Engineer: Our target is a YecH family protein from Photobacterium sanguinicancri. Its sequence is: MTESVHAHNVLNMLLEDGADFTLASLRQAVVTQFGDDVRFYTCSQQGLTFDALLAFLLDRRKVIQDGDKITANRDRMCSH

We start from a 75-residue helical minibinder: SAFEILRRAHERFMRELERNPTRRAAERYEREMNRLVERLKRGLSPEEADELQNFRENASMEYHQRLEELERRRR

What site does it cover?

Analyst: The target offers a basic patch around Arg60, Lys62 and Arg76, a loop carrying Tyr41, Thr42 and Cys43, and an N-terminal stretch with His6, His8 and Asn9. The binder lays helix 3 across them, with help from helix 2. All the structures and binding outcomes we discuss are computed, not measured.

Engineer: Binder Ser60, on helix 3, hydrogen-bonds to target His6. If we make Ser60→Asp, do we lose affinity?

Analyst: No, predicted affinity is kept. Asp retains that bond, rests against target Cys43 and bonds to its backbone. The cost of partly burying a charge may cancel the added contacts. The starting design remains the baseline.

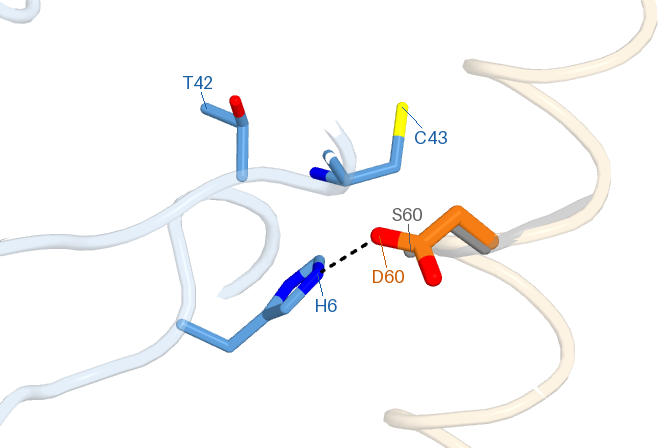
Ser60→Asp, with the old side chain in gray, the new one in orange, and target His6, Thr42 and Cys43 in blue. Dashes in these pictures mark polar contacts in a single prediction; a bond that most other predictions lack is treated as absent in the text.

Engineer: Binder Gln53 only grazes target Cys43 and Arg60. Is Gln53→Leu a good idea or a bad one?

Analyst: Neither, really. Modelled binding holds steady. Leu settles against target Arg60, apparently adding too little to matter, so Gln stays.

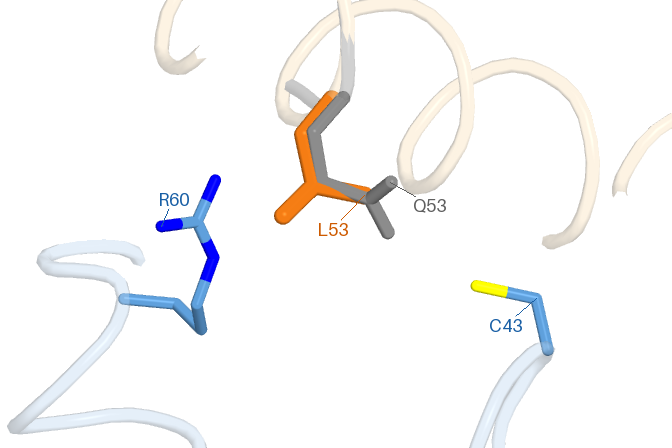
Gln53→Leu beside target Cys43 and Arg60.

Engineer: Binder Glu57 touches target Cys43 and forms salt bridges with Arg60 and Lys62. Give me a call on Glu57→Asn: keep, cut, or indifferent?

Analyst: Cut; predicted binding worsens sharply. No reliable bound arrangement emerges. A shorter, neutral amide probably cannot replace a carboxylate held between two positive charges.

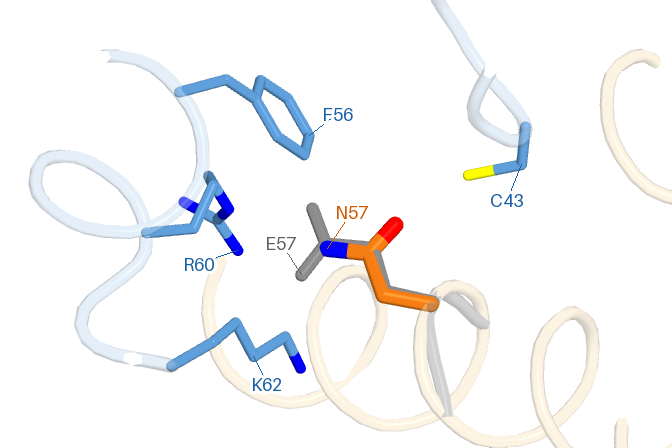
Glu57→Asn, overlaid on the earlier design's pose, with target Cys43, Phe56, Arg60 and Lys62.

Engineer: Farther along helix 3, Glu68 lies against target His8 and hydrogen-bonds to it and Asn9. Which way does Glu68→Pro shift affinity?

Analyst: Downward; affinity is expected to drop. Pro makes no lasting target contact, although binder His64 and Gln65 pick up bonds to target His8. Losing the polar side chain probably hurts, and proline may also distort the helix.

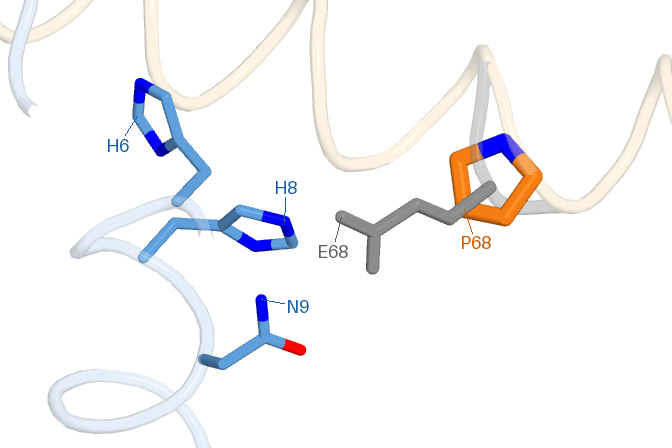
Glu68→Pro near target His6, His8 and Asn9.

Engineer: Back to the binder glutamate that bridges target Arg60 and Lys62. Do we lose affinity with Glu57→Ser?

Analyst: Yes, predicted affinity falls steeply, and the binder cannot be placed with confidence. Serine's hydroxyl presumably lacks both the reach and the charge this patch needs.

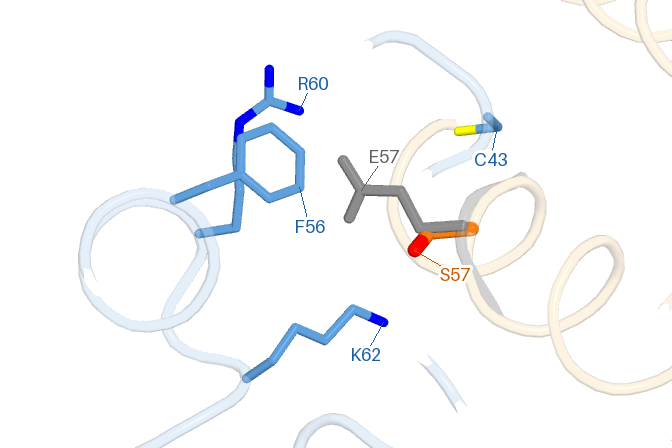
Glu57→Ser with target Cys43, Phe56, Arg60 and Lys62.

Engineer: Binder His64 sits against target His6 and Tyr41, hydrogen-bonding to the tyrosine. His64→Phe: good idea or bad?

Analyst: Good idea; computed affinity rises. Phe gives up the hydrogen bond but touches both rings, and binder Arg23 now bonds to target Tyr41. A less polar aromatic ring seems to suit these neighbors. Phe64 joins the baseline.

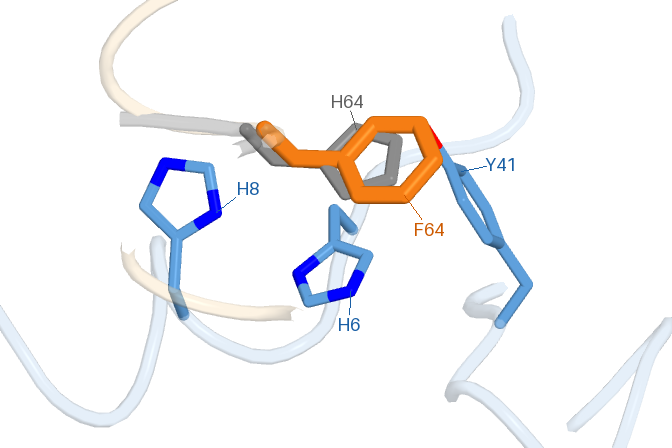
His64→Phe among target His6, His8 and Tyr41.

Engineer: In that baseline, Met61 contacts target His6, His8 and Leu11. Your call on Met61→Asp: keep, cut, or indifferent?

Analyst: Keep; predicted binding improves, and Asp61 is carried forward. It touches only target His8, and binder Asn54 loses its backbone bond to target Lys62, so the contacts don't explain the gain. An acid may be electrostatically favorable beside the histidine, but that is conjecture.

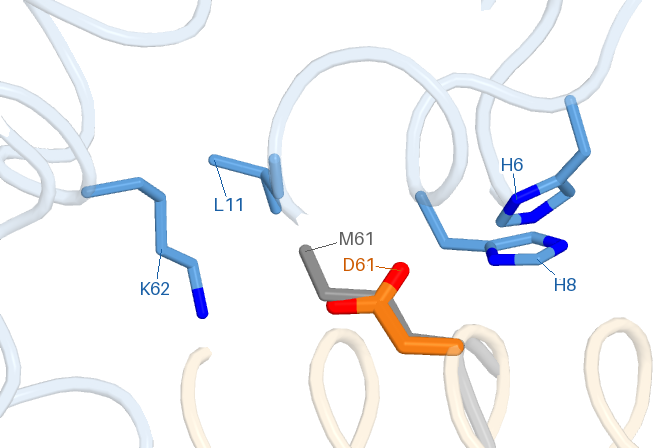
Met61→Asp with target His6, His8, Leu11 and Lys62.

Engineer: This round combines Glu30→Gln, Phe55→Gln and Ser60→Asp. Glu30, on helix 2, rests on target Cys43, Phe55 brushes target Ser79, and Ser60 bonds to target His6. Which direction does affinity take?

Analyst: Upward, by prediction, and all three enter the baseline. Gln30 bonds to the backbone of target Thr42, while Gln55 has no stable contact. Asp60 keeps target His6 and adds packing and a backbone bond at Cys43. The backbones of binder Asp50 and Asn54 also gain bonds to target Arg60 and Lys62, respectively. A better grip on the loop is plausible, but no single mutation earns the credit, and Asp60 alone was neutral earlier.

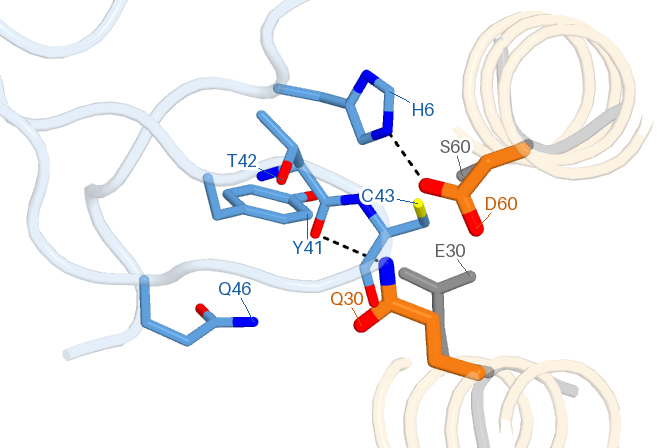
Ser60→Asp and Glu30→Gln near target His6, Tyr41, Thr42 and Cys43.

Engineer: Binder Glu51 hardly reaches target Arg76. Does Glu51→Asn cost us affinity?

Analyst: No, computed affinity is about the same. Asn is just as peripheral, which may be why the charge matters little here. Binder Asn54 loses its backbone bond to target Lys62 without evident cost. The baseline stands.

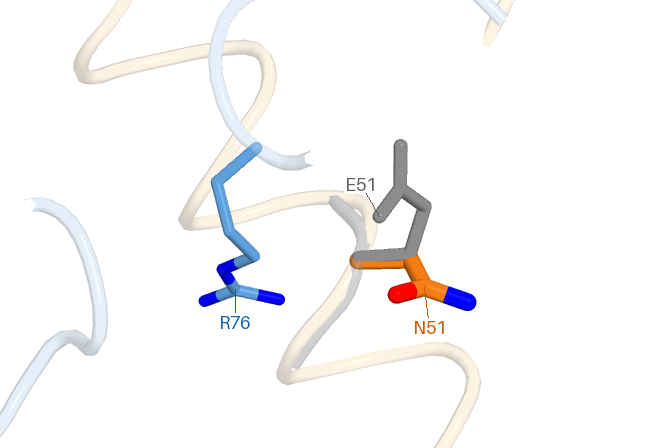
Glu51→Asn beside target Arg76.

Engineer: Binder Asn34 bonds to the backbone of target Cys43, Asp50 forms salt bridges with target Arg60 and Arg76, and Gln65 leans on target His8. Are Asn34→Asp, Asp50→Asn and Gln65→Arg together a good idea or a bad one?

Analyst: Bad idea; predicted binding drops heavily, leaving no trustworthy model of the complex. Removing an acid from the basic patch could be responsible, but so could either new charge. This round cannot separate them.

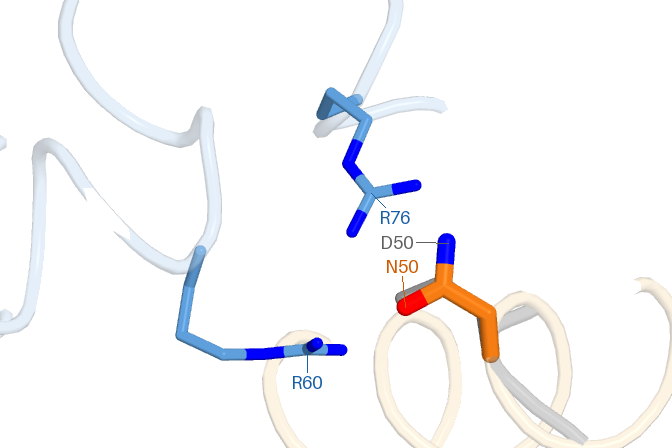
Asp50→Asn, superimposed on the earlier design's pose, with target Arg60 and Arg76.

Engineer: Binder Asn54 bonds to target Lys62 through both side chain and backbone. It also lies against target Arg76 and bonds to that residue's backbone. Asn54→Thr: keep, cut, or indifferent?

Analyst: Cut; modelled binding worsens. Thr bonds to target Arg60 and Arg76 but lets go of Lys62, and binder Asp50 loses its backbone bond. New contacts from binder Gln55 and Asn58 to the target's C-terminal stretch don't compensate. The amide's geometry probably fits better.

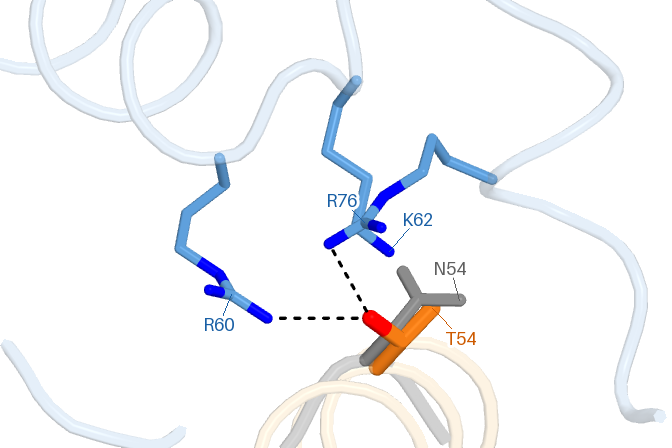
Asn54→Thr among target Arg60, Lys62 and Arg76.

Engineer: Binder Glu68 still hydrogen-bonds to target His8 and Asn9. Predict the direction for Glu68→Gln.

Analyst: Downward; predicted affinity drops. Gln preserves the same bonds and packing, so the contacts alone give no explanation. Since the shape hardly changes, the negative charge is the likely difference, perhaps by strengthening those hydrogen bonds.

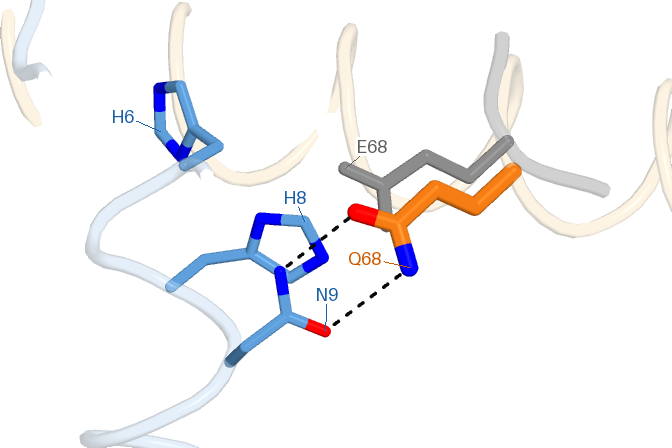
Glu68→Gln with target His6, His8 and Asn9.

Engineer: Binder Gln30 bonds to the backbone of target Thr42, Gln53 now rests on target Arg60, and Asp60 links target His6 and Cys43. If we make Gln30→Met, Gln53→Ile and Asp60→Glu, do we lose affinity?

Analyst: Yes, the computed loss is large. Met trades the Thr42 bond for contact with target Cys43, which binder Arg56 no longer touches. Ile stays on target Arg60, and Glu keeps Asp's bonds while touching more of the site. The lost bond or crowding at the loop may be to blame, but no mutation is isolated.

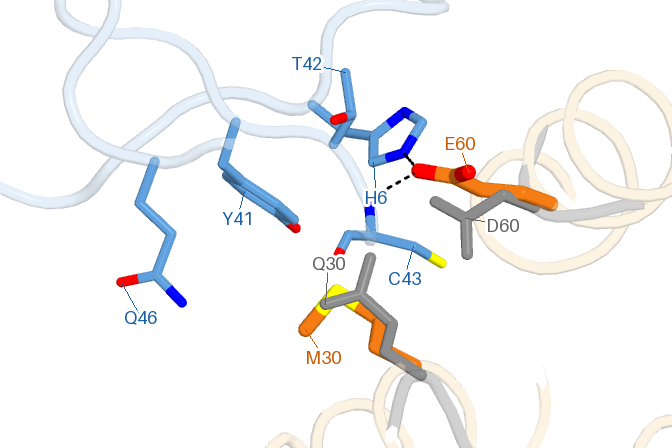
Asp60→Glu and Gln30→Met near target His6, Tyr41, Thr42 and Cys43.

Engineer: What about Gln65→Met, where the binder leans on target His8: good idea or bad?

Analyst: Neither; predicted binding holds steady. Met makes the same contact, suggesting that the amide contributes nothing special. We stay with Gln.

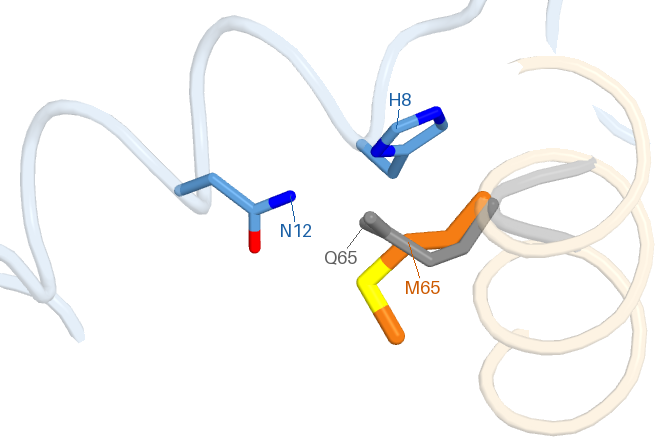
Gln65→Met beside target His8 and Asn12.

Engineer: Binder Arg23 bonds to target Tyr41, Asn54 links target Lys62 and Arg76, and Glu62 has no regular partner. Give me a call on Arg23→Leu, Asn54→Glu and Glu62→Phe together.

Analyst: Cut; binding is predicted to be far worse, with no dependable placement of the binder. Leu cannot make arginine's hydrogen bond, and Glu may disrupt the network around binder position 54, though each mutation's share is unknown.

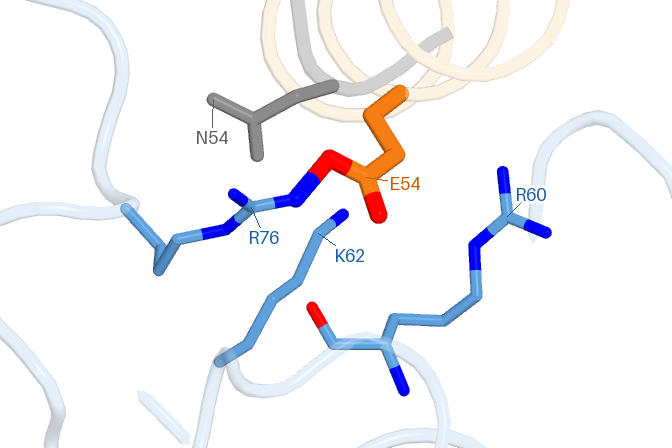
Asn54→Glu with target Arg60, Lys62 and Arg76.

Engineer: Take Asn54→Asp alone, at that same link between target Lys62 and Arg76. Which way does affinity move?

Analyst: Downward, in the model. Asp forms salt bridges with target Arg60 and Arg76 but gives up asparagine's hydrogen bonds. Binder Asn58 also loses target Lys62, and binder Asp50 its backbone bond to target Arg60. An amide can both donate and accept hydrogen bonds, which here seems worth more than another charge.

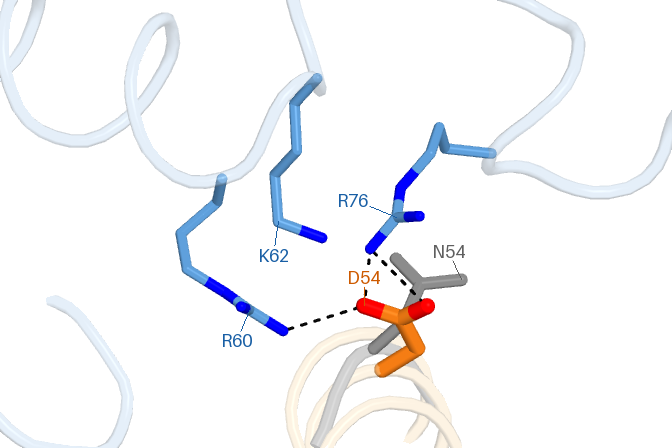
Asn54→Asp among target Arg60, Lys62 and Arg76.

Engineer: Binder Glu62 makes no consistent target contact. Do we lose affinity with Glu62→Tyr?

Analyst: No, expected affinity is kept. Tyr only skims target His80, probably too lightly to count. The baseline is unchanged.

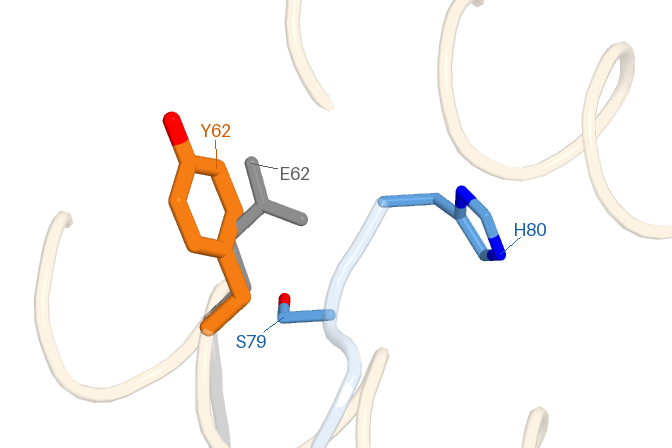
Glu62→Tyr near target Ser79 and His80.

Engineer: Binder Glu57 still pairs with target Arg60 and Lys62. Glu57→Trp: good idea or bad?

Analyst: Bad idea; predicted binding falls a long way. Trp lies against target Cys43, Phe56 and Arg60, but the salt bridges vanish, and binder Asp50, Gln53 and Asn54 each lose a contact with the basic patch. As with Asn and Ser, the missing carboxylate is the likely cause.

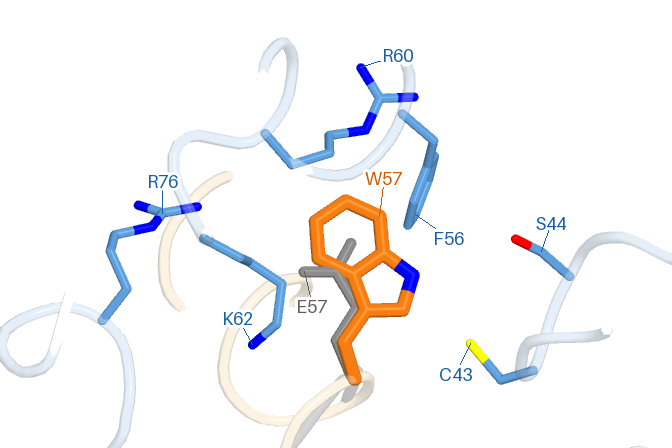
Glu57→Trp with target Cys43, Phe56, Arg60 and Lys62.

Engineer: Binder Phe64 rests against target His6 and Tyr41. Predict the direction for Phe64→Gln.

Analyst: Downward; computed affinity drops. Gln touches target His6 and hydrogen-bonds to Tyr41 but no longer packs against it. Binder Arg23 loses its bond to that tyrosine, and binder Gln30 shifts from target Thr42 to Cys43. Ring packing again appears more useful here than a hydrogen bond.

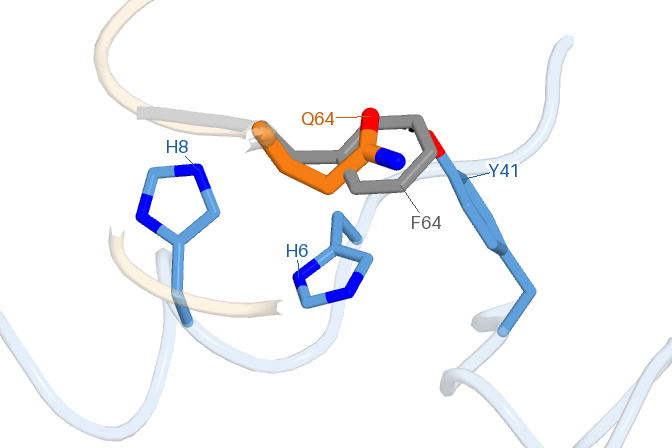
Phe64→Gln among target His6, His8 and Tyr41.

Engineer: Which design comes out best overall?

Analyst: The baseline carrying Glu30→Gln, Phe55→Gln, Ser60→Asp, Met61→Asp and His64→Phe. It is predicted to bind far better than the start, with a confidently modelled interface. Its sequence is: SAFEILRRAHERFMRELERNPTRRAAERYQREMNRLVERLKRGLSPEEADELQNQRENADDEYFQRLEELERRRR

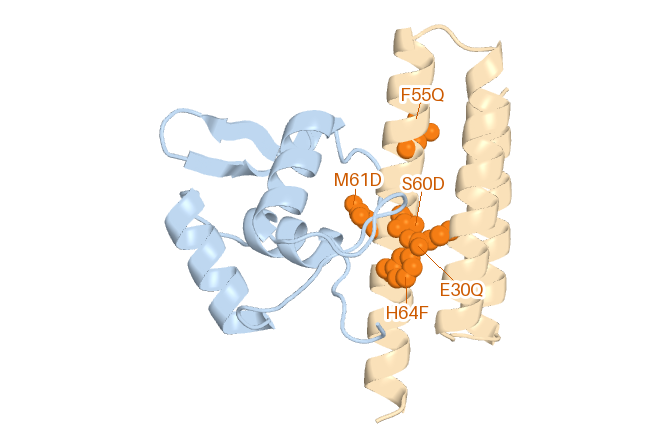
The final complex, with the target in pale blue, the binder in pale orange, and side chains that differ from the start as orange spheres.

Engineer: So what does this target want from a binder?

Analyst: At the target's basic patch, the predictions favor binder Glu57 most clearly, with a neutral amide at Asn54 linking target Lys62 and Arg76. Binder Asp50 and Asn58 support that network, though neither is tested alone. Against target His6 and Tyr41, they favor a nonpolar aromatic ring, binder Phe64. Near target His8, they favor acids, binder Asp61 and Glu68.

The exposed backbone of target Thr42 and Cys43 is met by polar side chains, binder Gln30, Asn34 and Asp60, although the evidence for their value comes from combined mutations. Binder positions 51, 53, 62 and 65 tolerate the single substitutions tried, without predicted gain.

The predictions argue against neutralizing binder Glu57 or Glu68, putting proline at 68, replacing Asn54, or exchanging the ring at 64 for an amide. Even a new salt bridge or extra packing can lower predicted affinity when it displaces a well-placed polar network.